# A nanobody against the quinol monooxygenase YgiN

The target was the quinol monooxygenase YgiN from Kineococcus, or possibly one domain of it. Its site combined a helical stretch, bearing both acidic and nonpolar side chains, with an adjoining loop and strand.

Target sequence: MSTPTAPGGPDGTNTYVLVVVLRARPGRAGQVLTRLHELAEVSLAEPGCLQYRVHRDVDDPATFALYEEWQDEAAWQRHDTGAQVVELLEALTPDLADPIAVRRLLPS

Starting nanobody (VHH): EVQLVESGGGLVQAGGSLRLSCVASGIPLDPILQAWYRQPPGNERDWVATIMRKGTSYADSVKGRFTVSRDNAKNTLYLQMNSLEPEDTATYYCWDYRKQIWGQGTLVTVSS

Predicted structure:
């Protein structure tokens, strides 16, 4: 049994879901949030982006989480390695206190 | 199995220099983003330096003294540390964005 995985579909089966957590350095939360909204806007315009939402942590105003859903892994990989996203990461990274944490999710 | 292994730490006098290495095994370093962090004894881990495809960035406390670089052919990330101060004493860790992995760390002790 070695068939290609079916592409992500409208029914949500085989979609590629992840959460990204970021923590801004002291005094940089505004800049980080601005960059994350730019990233969300760009991402939602990409083929295969199904959801891209920016959240703030309830207890820590410097911590943010992105909920992302992509049609399939290939769509996400094109996003993650694309020049536009790499440029946004480069601008964002000096403002971050922690490494960007990424967790792949499955429905439970 | 994918691993990052730091080396090059040790005991050094204030004002001295060390070069840390981080070698990736199993799978090549992701060409997009790696970083160095450090954890001083009894404190939280702090960001030190980041290297991306098009640039580098540094924490204010190390700017001008530390240089991060990458040799993709050797699958190795480097941190050159000059003009070391006692406040640089920490365990230094490398981190890879795409793989979401840390190394096990290498201890740097700077004596006054």
């Amino acid at each position: 049994m070695s068939t290609p995985t079916a592409p992500g579909g409208p029914d949500g089966t085989n979609t590629y879901v992840l959460v990204v957590v970021l923590r801004a350095r002291p005094g940089r939360a505004g800049q980080v949030l601005t960059r994350l909204h730019e990233l969300a806007e760009v991402s939602l315009a990409e083929p295969g982006c199904l959801q891209y939402r920016v959240h703030r942590d309830v207890d820590d105003p410097a911590t943010f989480a992105l909920y992302e859903e992509w049609q399939d892994e290939a769509a996400w990989q094109r996003h993650d390695t694309g020049a536009q996203v790499v440029e946004l990461l480069e601008a964002l990274t000096p403002d971050l206190a922690d490494p960007i944490a990424v967790r792949r999710l499955l429905p439970s | 199995e994918v691993q990052l292994v730091e080396s090059g730490g040790g005991l050094v006098q204030a004002g001295g220099s060390l070069r840390l290495s981080c070698v990736a095994s199993g799978i090549p370093l992701d060409p997009i983003l790696q970083a160095w962090y450090r954890q001083p004894p009894g404190n939280e881990r702090d960001w030190v330096a980041t290297i991306m495809r098009k640039g580098t960035s540094y924490a204010d406390s190390v700017k001008g003294r530390f240089t991060v670089s990458r040799d993709n052919a050797k699958n190795t990330l480097y941190l050159q540390m000059n003009s070391l101060e006692p406040e640089d004493t920490a365990t230094y860790y490398c981190w890879d964005y795409r793989k979401q992995i840390w190394g096990q760390g290498t201890l740097v002790t700077v004596s006054s």

Residues are numbered sequentially along each chain, with no antibody scheme. All structures and outcomes were computed, with effects judged at the modelled interface, and none was measured.

On the target, the helical stretch ran from Asp80 to Pro94, and the loop and strand from Ala97 to Val102. The binder's CDR1 and CDR2 faced the helical part, while CDR3 spanned both parts and the framework lay against Pro94 and Pro99. Each trial mutated the best design so far, called the reference.

## The strand edge and the helical face

Trial 1, Ser57Ile+Gln100Gly, was predicted to weaken binding greatly. The binder's Ser57, in CDR2, had only grazed Pro94. Its Gln100, in CDR3, had hydrogen-bonded to the backbone of target Ile100 and Val102 and rested against Ala101 and Val102. Glycine has no side chain to do this, but the variant could not be placed reliably, and the two mutations were not separated.

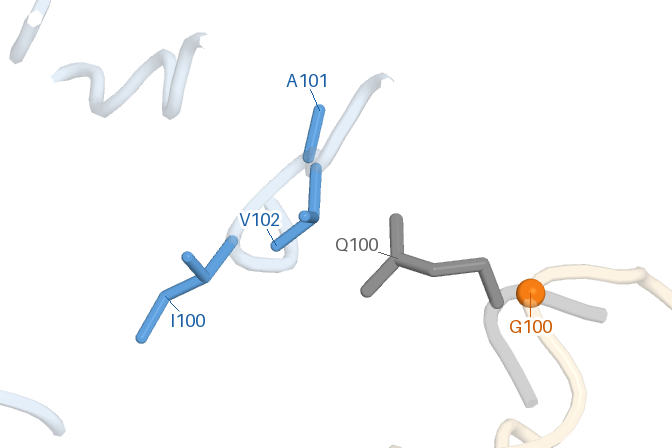
Gln100Gly laid onto the earlier pose near target Ile100, Ala101 and Val102, with the old side chain gray, the new orange and the target's residues blue. Here and below, any dashes link polar atoms that lie close in one sampled model; a bond that most other predictions lack is treated as absent in the text.

In trial 2, Gly55Arg left predicted affinity about level. This CDR2 position gave up a backbone hydrogen bond to target Glu90 for side-chain packing against it, without a salt bridge. The exchange was apparently even, and the starting design remained the reference.

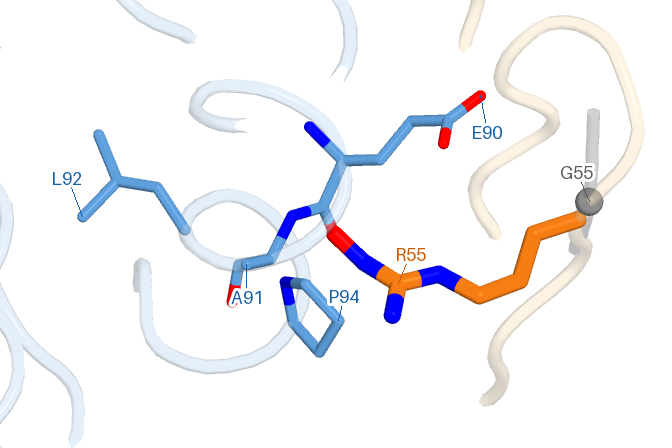
Gly55Arg beside target Glu90, Ala91, Leu92 and Pro94.

With Leu33Phe+Tyr97His in trial 3, predicted affinity rose. In CDR1, Phe33 merely brushed target Thr93, as leucine had. In CDR3, His97 kept tyrosine's contact with Ile100 but lost its packing with Asp80 and Leu89 and its hydrogen bond to Asp80. These contacts do not explain the gain. Both mutations were carried forward.

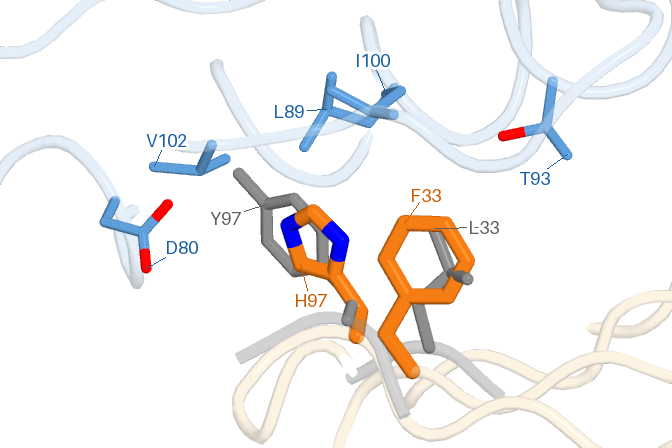
Leu33Phe and Tyr97His with target Asp80, Leu89, Thr93 and Ile100.

Trial 4 introduced Gly55Arg+Arg98Asp, and the predicted effect was positive. The binder's Arg55 now formed a salt bridge with Glu90, a natural pairing of charges. Its Arg98, bridged to Asp80 at the start, no longer had a steady partner, and Asp98 found none either. Binder Ile32 and Thr50 lost contact with Thr81 and Thr93, respectively. The new bridge may have helped, but Gly55Arg alone had been neutral earlier, so credit stayed with the pair, which entered the reference.

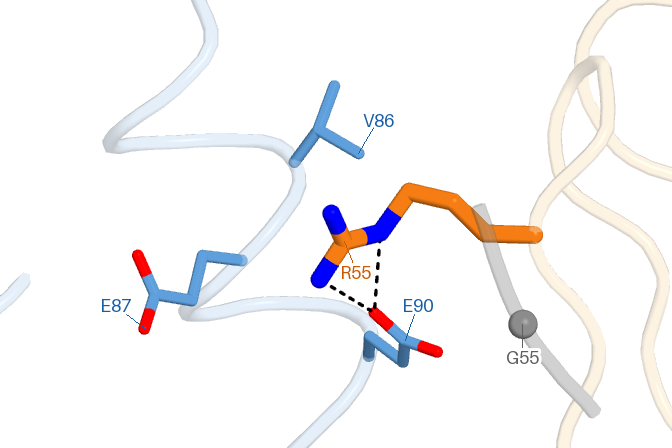
Gly55Arg near target Val86, Glu87 and Glu90.

Gln100Leu, in trial 5, made predicted affinity fall steeply. No trustworthy pose emerged. Leucine is close to glutamine in size but lacks its amide, which suggests that the hydrogen bonds to the target's exposed backbone anchored the complex.

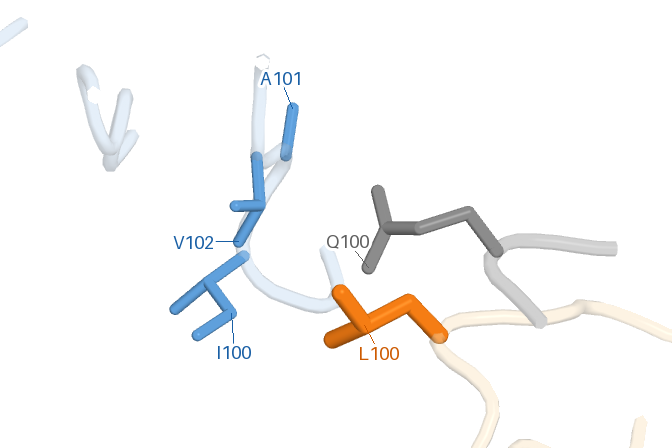
Gln100Leu with target Ile100, Ala101 and Val102.

## CDR2 at Val86 and Glu90

Trial 6, Met52Asp, was predicted to weaken binding. The binder's methionine had lain against Val86 and Leu89, whereas aspartate made no lasting contact, although Arg55 gained one with Val86. A carboxylate probably suited neither the nonpolar patch nor nearby Glu90.

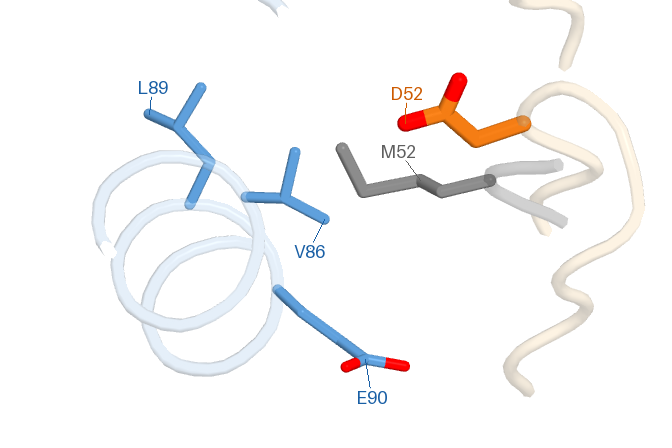
Met52Asp near target Val86, Leu89 and Glu90.

For Met52Thr in trial 7, the predicted effect was positive. Threonine kept the Val86 contact, left Leu89, and both touched and hydrogen-bonded to Glu90. Binder Phe33 settled against Leu89 and Glu90, and Ile32 regained Thr81, while Tyr37 lost target Asp98 and His97 lost Ile100. A small side chain with a methyl and a hydroxyl seemed to match this mixed surface and leave room for Phe33. This variant became the reference.

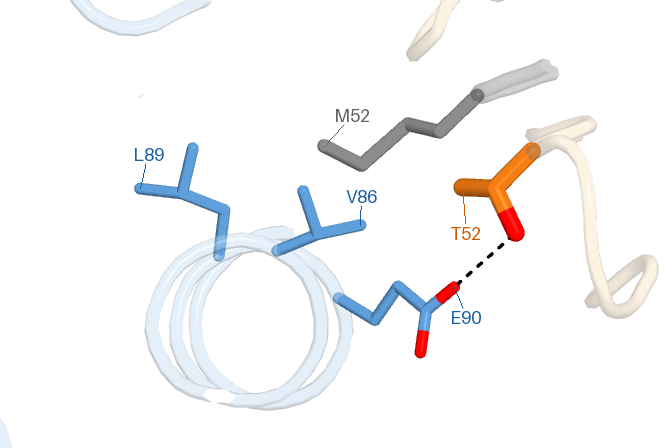
Met52Thr with target Val86, Leu89 and Glu90.

Predicted affinity fell with Thr52Ile in trial 8. Isoleucine still met Val86 but lost Glu90, having no hydroxyl to offer it. The binder's Phe33 left Leu89 and Glu90, and Ile32 left Thr81, though His97 recovered Ile100. Both threonine's polarity and its smaller size may therefore have mattered.

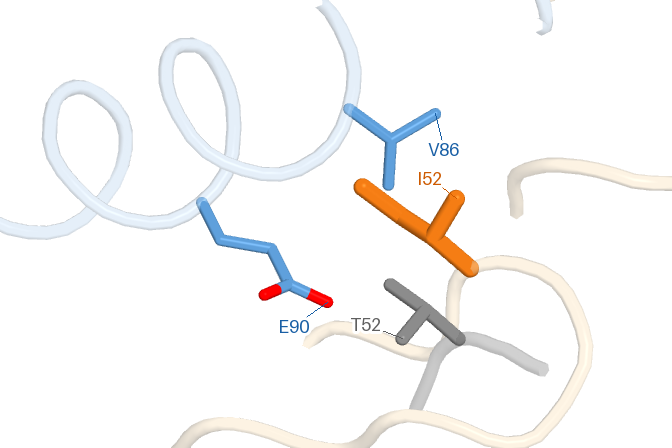
Thr52Ile beside target Val86 and Glu90.

## Pro99 and the helical glutamates

Trial 9, Lys54Arg+Trp95Phe, had a negative predicted effect. Binder position 54, in CDR2, stayed peripheral, skimming Glu87 instead of Ala83. In CDR3, Phe95 still lay on Pro99, and His97 gained a hydrogen bond to Asp80. The smaller ring may have covered the proline less well, but the contacts gave no clear cause.

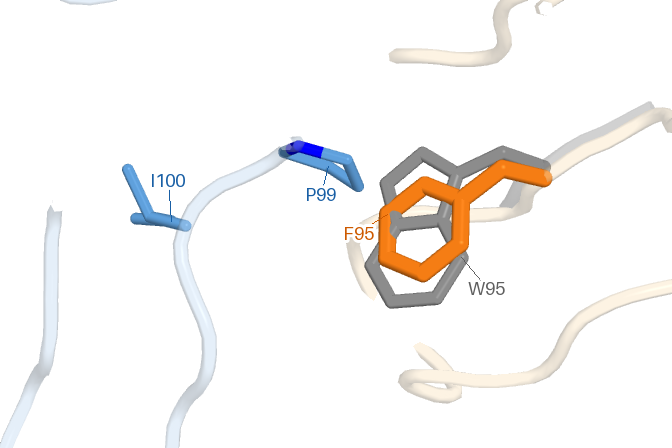
Trp95Phe with target Pro99 and Ile100.

Arg55Lys, in trial 10, made no appreciable difference to predicted affinity. The binder's arginine had by now bridged both Glu87 and Glu90, while lysine kept only the salt bridge and packing with Glu90. A positive charge reaching Glu90 appeared sufficient, and the reference retained arginine.

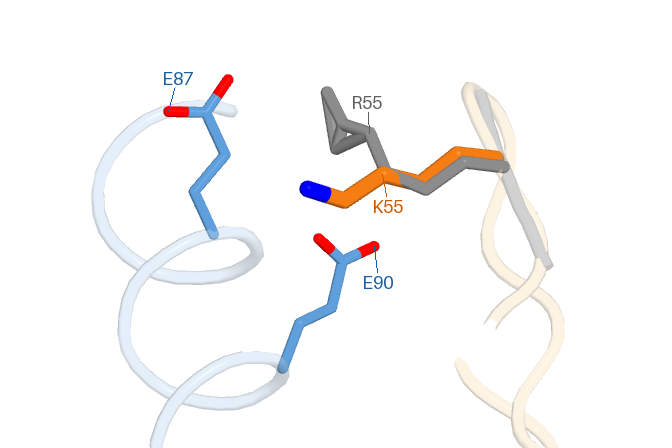
Arg55Lys near target Glu87 and Glu90.

In trial 11, Phe33His+Arg55Ile was predicted to weaken binding severely. The binder's His33 lost phenylalanine's contacts with Leu89 and Glu90 and only grazed Asp80. Uncharged Ile55 gave up the salt bridges and hardly reached Val86. Thr52 also let go of Glu90, and His97 moved from Leu89 to Ile100. The pair thus undid much of the grip around Glu90, with each mutation's share unknown.

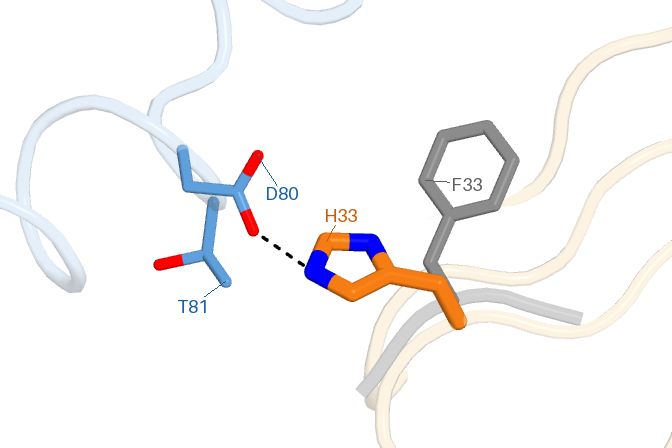
Phe33His near target Asp80 and Thr81, with the old binder laid onto the new pose.

Trial 12, Trp95Arg, sent predicted affinity down sharply. The binder's tryptophan had rested on Pro99, and with arginine the complex could not be modelled with confidence. Proline packs well against aromatic faces, so a flexible, charged side chain was probably a poor substitute.

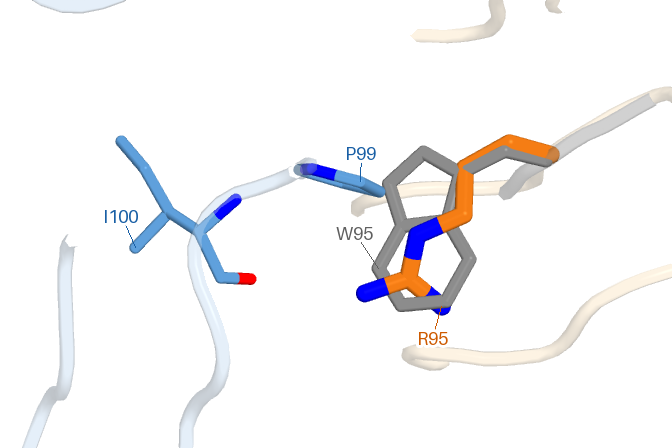
Trp95Arg laid onto the earlier pose, with target Pro99 and Ile100.

## The surface around Asp80, Val86 and Leu89

The predicted effect of Lys54Asp+His97Tyr, in trial 13, was neutral. Binder position 54 lost its faint contact with Ala83. Tyr97 kept Leu89, added Asp80 and Val102, and hydrogen-bonded to Asp80. Binder Asp98 no longer sat near the like charge of Asp80, but Thr52 lost its packing and hydrogen bond with Glu90. Gains and losses may have cancelled, and the reference stood.

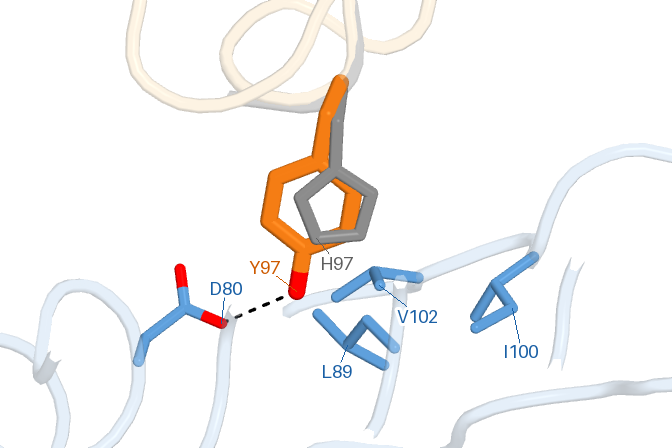
His97Tyr with target Asp80, Leu89, Ile100 and Val102.

Trial 14, Ile32Met+Thr52Tyr, produced a large fall in predicted affinity. In CDR1, Met32 kept Thr81 but lost Val86. Tyr52 touched Val86 but abandoned Glu90, hydrogen-bonding instead to the Asp80 backbone. Binder Phe33 lost Leu89 and Glu90, His97 traded Leu89 for Ile100, and Tyr37 regained target Asp98. The bulky tyrosine may have disturbed the fit, though it was never tested alone.

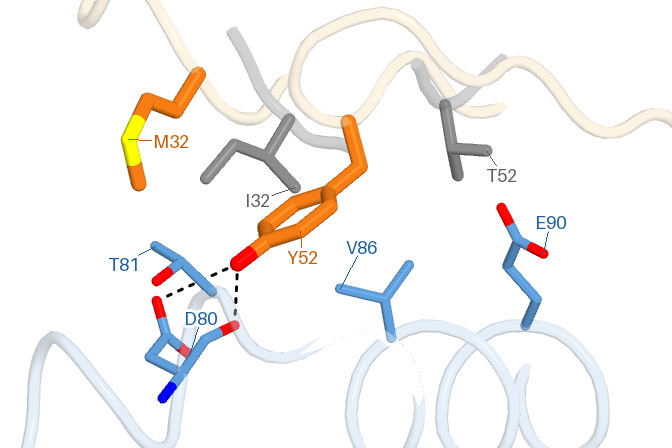
Ile32Met and Thr52Tyr with target Asp80, Thr81, Val86 and Glu90.

For Ile32Gly+His97Tyr in trial 15, the predicted effect was strongly negative. Glycine gave up the binder's contacts with Thr81 and Val86, and Phe33 lost Glu90. Tyr97 hydrogen-bonded to Asp80 and lay against Asp80, Leu89, Ile100 and Val102. Since tyrosine had been tolerated in trial 13, the missing isoleucine was the likelier cause.

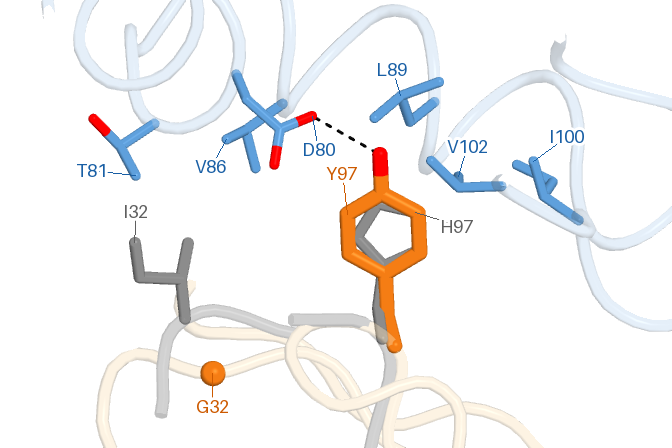
Ile32Gly and His97Tyr with target Asp80, Thr81, Val86, Leu89 and Ile100.

Trial 16, Thr52Val+Lys54Glu, was predicted to weaken binding considerably. Valine, threonine's nonpolar counterpart, kept Val86 but lost Glu90, and binder Glu54 had no stable partner. Phe33 also lost Glu90, and His97 lost Leu89. The missing hydroxyl and an added negative charge near the acidic helix could both have contributed.

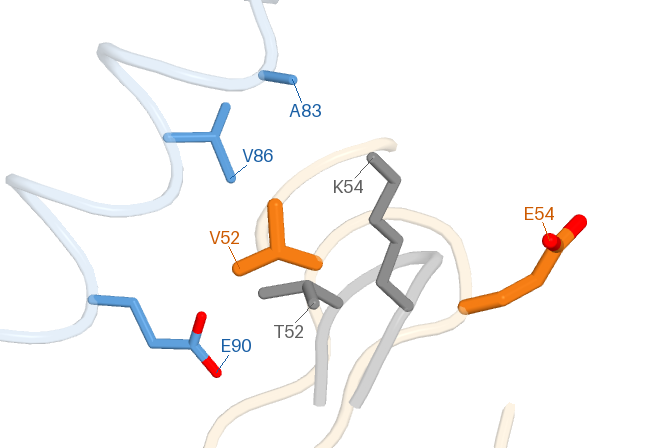
Thr52Val and Lys54Glu with target Ala83, Val86 and Glu90.

## What the target wants from a binder

The best design came from trial 7 and carried Leu33Phe+Met52Thr+Gly55Arg+Tyr97His+Arg98Asp. Its predicted affinity was far above the start's, and its interface was modelled with confidence.

Final sequence: EVQLVESGGGLVQAGGSLRLSCVASGIPLDPIFQAWYRQPPGNERDWVATITRKRTSYADSVKGRFTVSRDNAKNTLYLQMNSLEPEDTATYYCWDHDKQIWGQGTLVTVSS

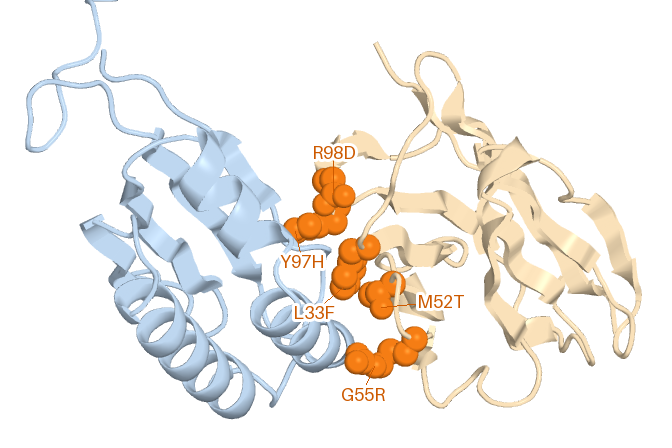
The whole final complex, with the target pale blue, the binder pale orange and side chains that differ from the start as orange spheres.

At the loop and strand, the predictions favored glutamine at binder position 100 to hydrogen-bond with the target backbone, and tryptophan at 95 over Pro99. Framework Tyr37 and Trp102 also met Pro99, Trp47 covered Thr93 and Pro94, and Glu44 bridged to Arg23, though none of these was varied.

Along the helix, they favored a small hydroxyl-bearing side chain at binder position 52, between Val86 and Glu90, and arginine or lysine at 55. Evidence from paired mutations supported isoleucine at 32 against Thr81 and Val86, phenylalanine at 33 against Leu89 and Glu90, and either histidine or tyrosine at 97. The value of binder Asp98, close to the target's acidic Asp80, remained uncertain.

The predictions argued against removing the amide at binder position 100, putting a charge at 95, or making 52 acidic, bulky or purely nonpolar. Stripping the side chain from 32, or losing the charge at 55 together with the phenylalanine at 33, also appeared costly.